Reading the interface between a minibinder and an Azospira nucleotidyltransferase family protein

The target, a nucleotidyltransferase family protein from Azospira, or possibly one domain of it: MTSPAPLIQEALPGGDFGPGDKRQQYRNRLCRERSAAAANRAVALLAEMGIKSRIFGPLTRNREDFSPGSGIDLCVFDENPLNGPEGPRYRDIMLAVSTAGEGLLIQVHFLSQLSPPLARTVQSTGLPRIN

The starting 77-residue minibinder: GEFEDYFPEPHPEFLSGDETLEEARRKLRRQRAIQIIFQIKRHAEAQGISARALLEELKDEFSPEMLAAIEELGLLD

The site includes a target helix bearing Tyr90, Met94 and Ser98, the stretch from Leu105 to His109, and a patch around Phe56 and Asp73. All structures and binding effects here come from computation, not measurement. Every swap is made in the binder and judged against the working design, the best so far.

The first round changes arginine 32 to valine and glutamate 61 to tyrosine. The originals rest on target Leu105 and Pro4, respectively. Would this variant be predicted to beat the working design? Probably not; they come out even. Both replacements keep those contacts, suggesting neither charge is essential.

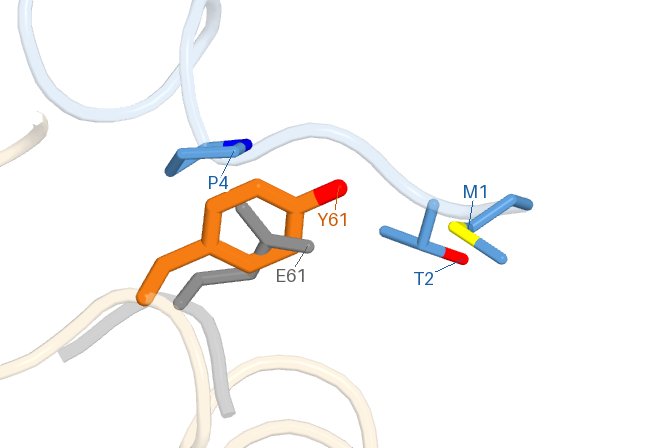
Glutamate 61 to tyrosine near target Met1, Thr2 and Pro4, with the old side chain gray, the new one orange and target residues blue. The close-ups each come from a single predicted structure, whose polar contacts are dashed; some don't hold up in repeat predictions, and the text doesn't count them.

Glutamine 47 hydrogen-bonds to target Thr2. What is the predicted outcome of changing it to arginine? No meaningful shift. Arginine finds no lasting partner, while binder Ser16 gains a bond to the backbone of target Gln113. The Thr2 bond seems dispensable.

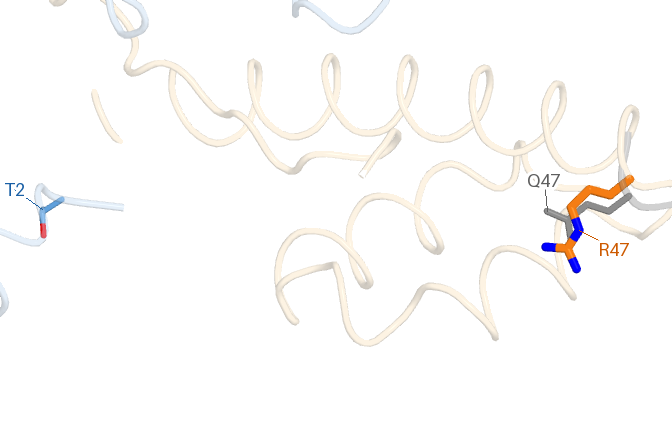
Glutamine 47 to arginine beside target Thr2.

Glutamate 61 to leucine returns to the residue lying against target Pro4. Does it hurt predicted binding? No, it is essentially neutral. Leucine lets go of Pro4, so that contact probably contributes little.

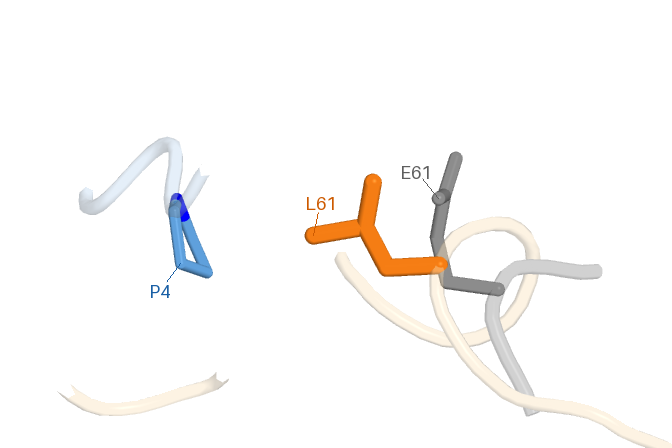
Glutamate 61 to leucine beside target Pro4.

Next come phenylalanine 14 to tyrosine and lysine 27 to isoleucine. The phenylalanine nestles among target Phe56, Asp73, His109 and Leu118; the lysine grazes Gln113. Does the modelled binder hold on any differently? Yes, it loses hold, and its placement becomes uncertain. Tyrosine's hydroxyl may suit this partly greasy pocket poorly, though either swap could be responsible.

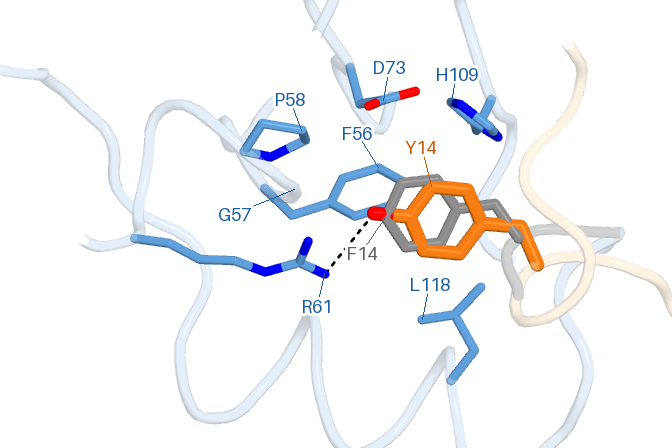
Phenylalanine 14 to tyrosine among target Phe56, Asp73, His109 and Leu118.

Arginine 32 to lysine alters a contact with target Leu105, while phenylalanine 62 to isoleucine alters a faint one with Ile8. Is affinity expected to increase? No; no change is expected. Lysine only brushes Leu105 and isoleucine makes no regular contact, so neither original seems crucial.

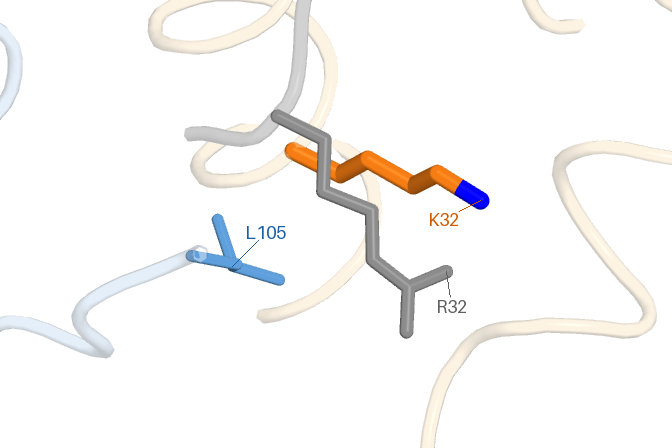
Arginine 32 to lysine beside target Leu105.

Serine 16 to histidine comes with leucine 28 to aspartate. The serine skims target Gln113, and the leucine leans on Gln107. Would the pair outdo the working design in prediction? Probably not; it falls short, with no reliable bound arrangement. Putting a charge where leucine packed may be costly, but the bulkier histidine could also be at fault.

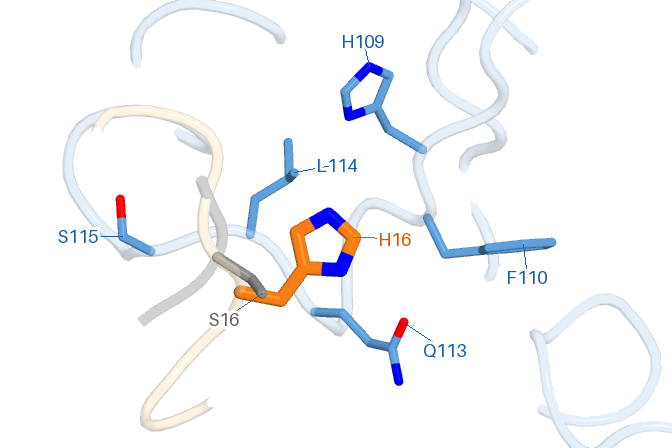
Serine 16 to histidine near target His109, Phe110 and Gln113.

Phenylalanine 7 to methionine replaces a ring lying on target Leu105, and leucine 58 to isoleucine replaces a side chain that lightly meets Thr2, Ser3, Pro4 and Leu7. What is the computed effect on binding? No appreciable shift. Neither newcomer keeps a steady contact, but the binder moves and its Pro8 reaches Leu105, perhaps compensating.

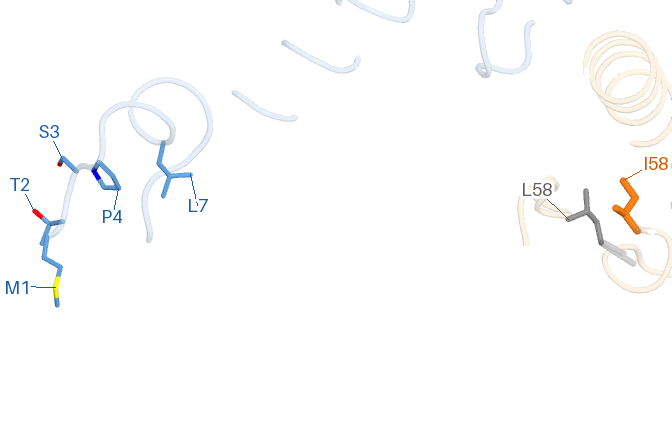
Leucine 58 to isoleucine near target Thr2, Ser3, Pro4 and Leu7.

Phenylalanine 7 to methionine, at the target's Leu105, is now paired with glutamate 57 to glutamine, where the glutamate touches target Met1. Is binding predicted to suffer? No, it stays about level. Both contacts lapse, and binder Pro8 again meets Leu105 as the pose adjusts. The target's N-terminus looks like a minor foothold.

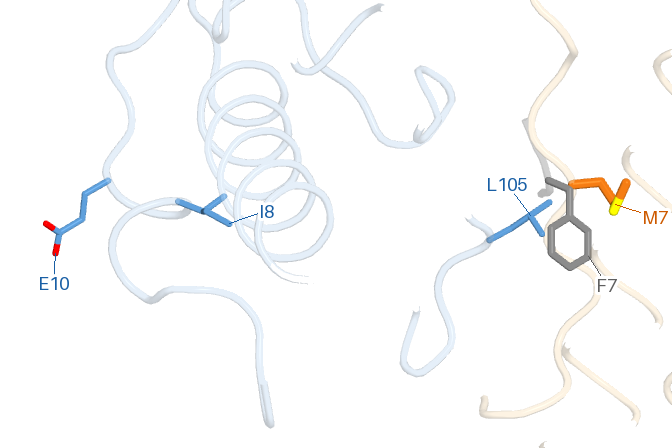
Phenylalanine 7 to methionine near target Ile8, Glu10 and Leu105.

Another round tries glutamine 31 to valine and glutamate 61 to arginine. The glutamine presses against target Met94 and Val108 and hydrogen-bonds to Val108's backbone; the glutamate touches Pro4. Does the predicted grip change? Yes, it weakens, leaving no dependable pose. Since position 61 has tolerated other swaps, the likelier cause is valine, whose side chain cannot form that bond.

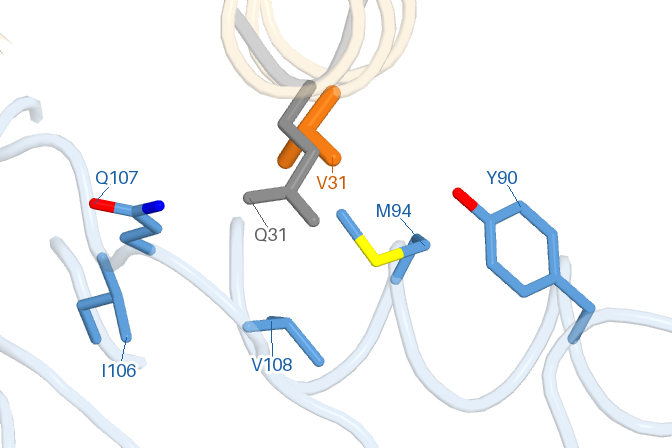
Glutamine 31 to valine, overlaid on the working design's pose, near target Met94 and Val108.

Phenylalanine 14 to aspartate and glutamine 31 to leucine alter both the ring beside target Phe56 and the amide bonded to Val108. Is higher affinity expected? No; a decrease is expected, and the binder has no convincing placement. Aspartate would put a negative charge near target Asp73, and leucine lacks the amide. Either could explain the loss.

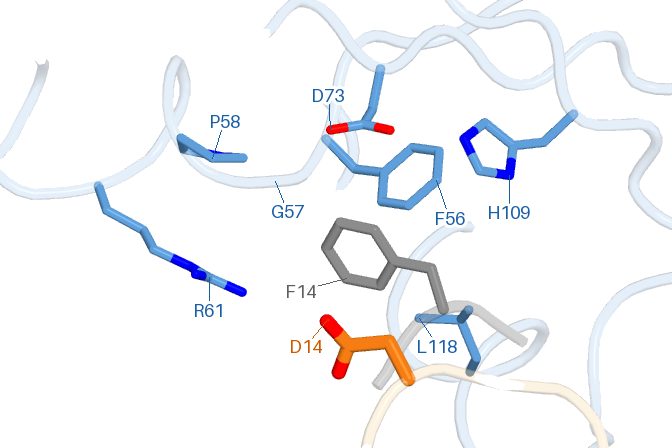
Phenylalanine 14 to aspartate, overlaid on the working design's pose, among target Phe56, Asp73, His109 and Leu118.

Tyrosine 6 to isoleucine is combined with glycine 17 to asparagine. The tyrosine just reaches target Glu10, and the glycine has no regular partner. Would this variant be expected to bind better? Probably not; the two designs are about even. Neither new side chain engages the target, consistent with peripheral positions in this pose.

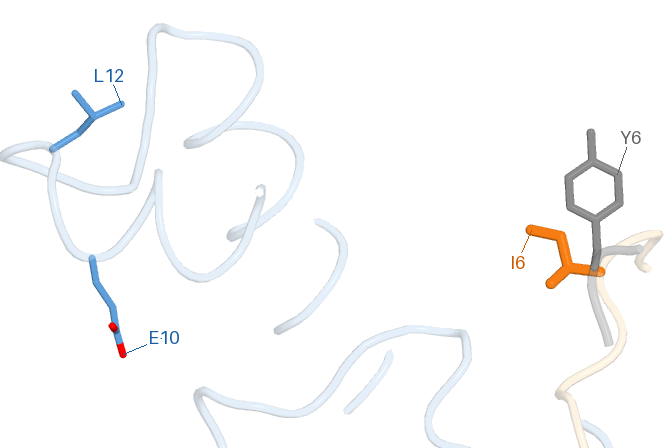
Tyrosine 6 to isoleucine near target Glu10 and Leu12.

Glutamine 31 to leucine, at target Met94 and Val108, now accompanies glutamate 57 to arginine, at Met1. What happens to predicted binding? It falls, and the pose is uncertain. Every variant lacking binder Gln31 has fared worse, which points to its bond with the target backbone, although it is never swapped alone.

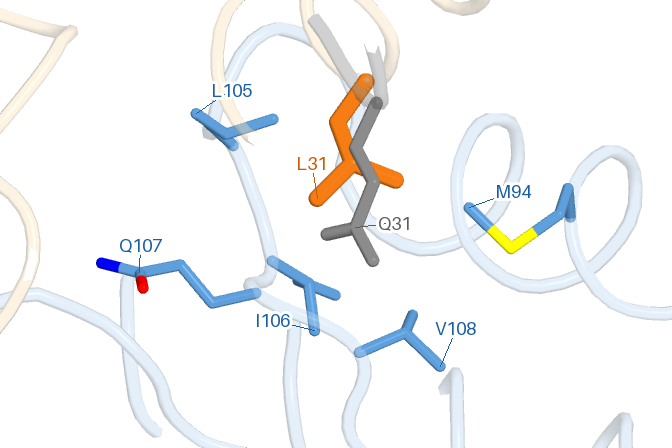
Glutamine 31 to leucine near target Met94, Gln107 and Val108.

Consider glutamate 2 to isoleucine with phenylalanine 14 to tryptophan. The glutamate has no steady partner, while the phenylalanine sits among target Phe56, Asp73, His109 and Leu118. Does this hurt modelled binding? No, it helps greatly, and the variant becomes the working design. The binder repositions, with tryptophan keeping those neighbors and adding Gly57, and isoleucine grazing Gly103. The larger ring plausibly fills the pocket better without tyrosine's hydroxyl or aspartate's charge, though the two swaps are not separated.

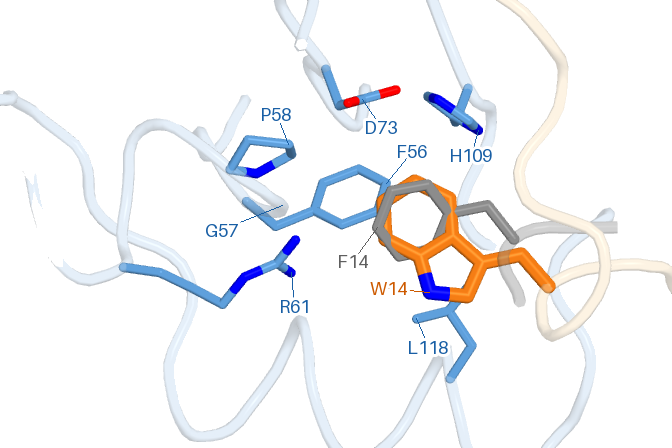
Phenylalanine 14 to tryptophan among target Phe56, Gly57, Asp73, His109 and Leu118.

On this new background come glutamine 35 to asparagine and glutamine 39 to arginine. Both glutamines now hydrogen-bond with target Ser98, the first through its own backbone, and Gln35 also bonds to the backbone of target Ile106. Does the computed hold differ? Yes, it is far weaker, with no trustworthy pose. Asparagine may be too short to reach, or arginine too bulky to fit.

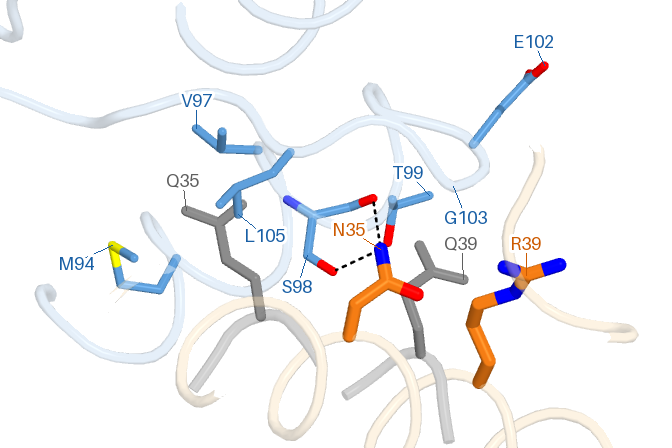
Glutamine 35 to asparagine and glutamine 39 to arginine near target Val97, Ser98 and Leu105.

Isoleucine 34 sits against target Met94. Is isoleucine 34 to leucine expected to raise affinity? Yes, an increase is expected, and the swap is carried forward. Leucine reaches both Tyr90 and Met94, and as the pose shifts, binder Phe7 and Leu75 regain target Leu105 and Arg91. Branching farther from the backbone probably fits this hydrophobic surface better.

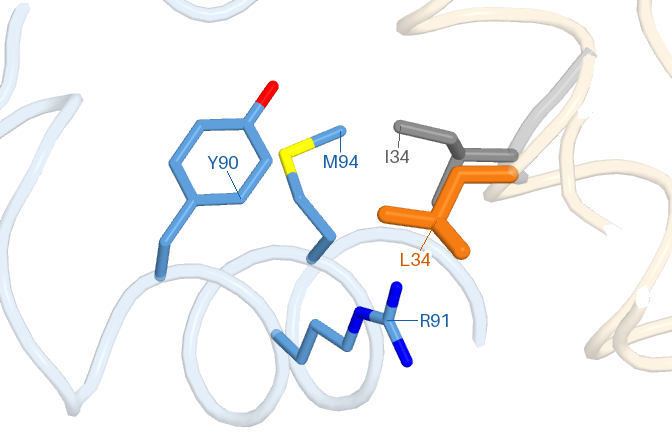
Isoleucine 34 to leucine beside target Tyr90, Arg91 and Met94.

Arginine 32 to tyrosine is paired with aspartate 60 to arginine. The original arginine lies on target Leu105; the aspartate has no stable contact. Would this variant be predicted to beat the working design? Most likely, yes, and both swaps stay. Tyrosine still covers Leu105, and position 60 remains unengaged. The pose shifts: binder Glu4 gains target Leu104 and binder Gln35 gains Val97, while binder Gln39 loses one bond to Ser98. A broad ring may cover Leu105 better than valine or lysine, but the contacts cannot assign the credit.

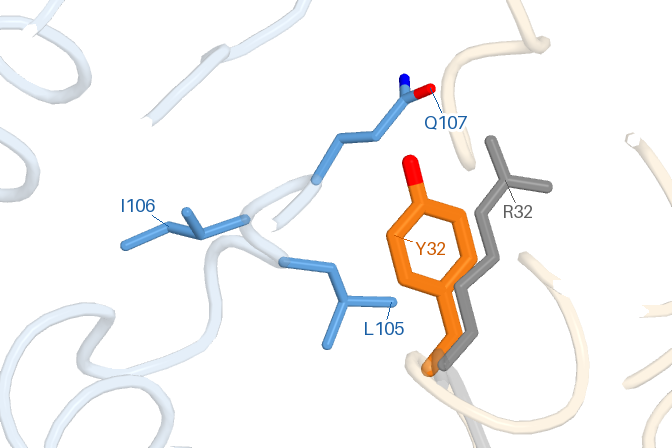
Arginine 32 to tyrosine near target Leu105, Ile106 and Gln107.

This design, carrying Ile2, Trp14, Tyr32, Leu34 and Arg60, is the best overall, with a confidently modelled interface and far better predicted binding than the start: GIFEDYFPEPHPEWLSGDETLEEARRKLRRQYALQIIFQIKRHAEAQGISARALLEELKREFSPEMLAAIEELGLLD

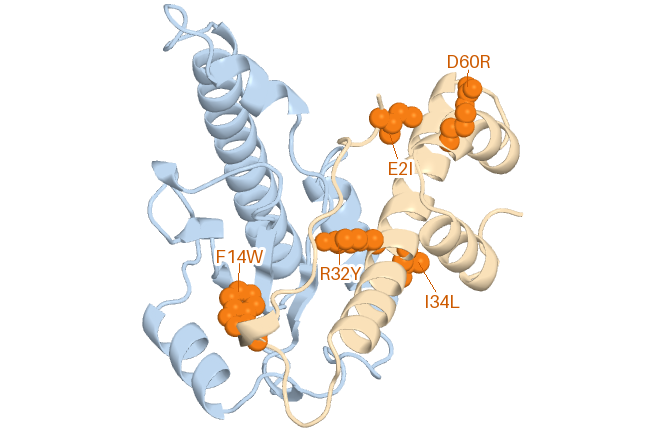
The final complex, target pale blue and binder pale orange, with side chains that differ from the start as orange spheres.

For this target, the predictions favor a large aromatic at binder position 14, with tryptophan spanning the target's Phe56 pocket. They favor leucine at 34 against target Tyr90 and Met94, and accommodate tyrosine at 32 over Leu105. Binder Leu28 on target Gln107, and binder Phe38 on target Met94 and Leu95, supply further packing. Glutamines at 31, 35 and 39 appear worth keeping for their hydrogen bonds to the target backbone at Val108, Ile106 and Ser98.

The predictions disfavor tyrosine or aspartate at 14, aspartate at 28, nonpolar replacements at 31, and asparagine at 35 with arginine at 39, though all this evidence comes from paired swaps. Contacts with the target's N-terminus appear to offer little.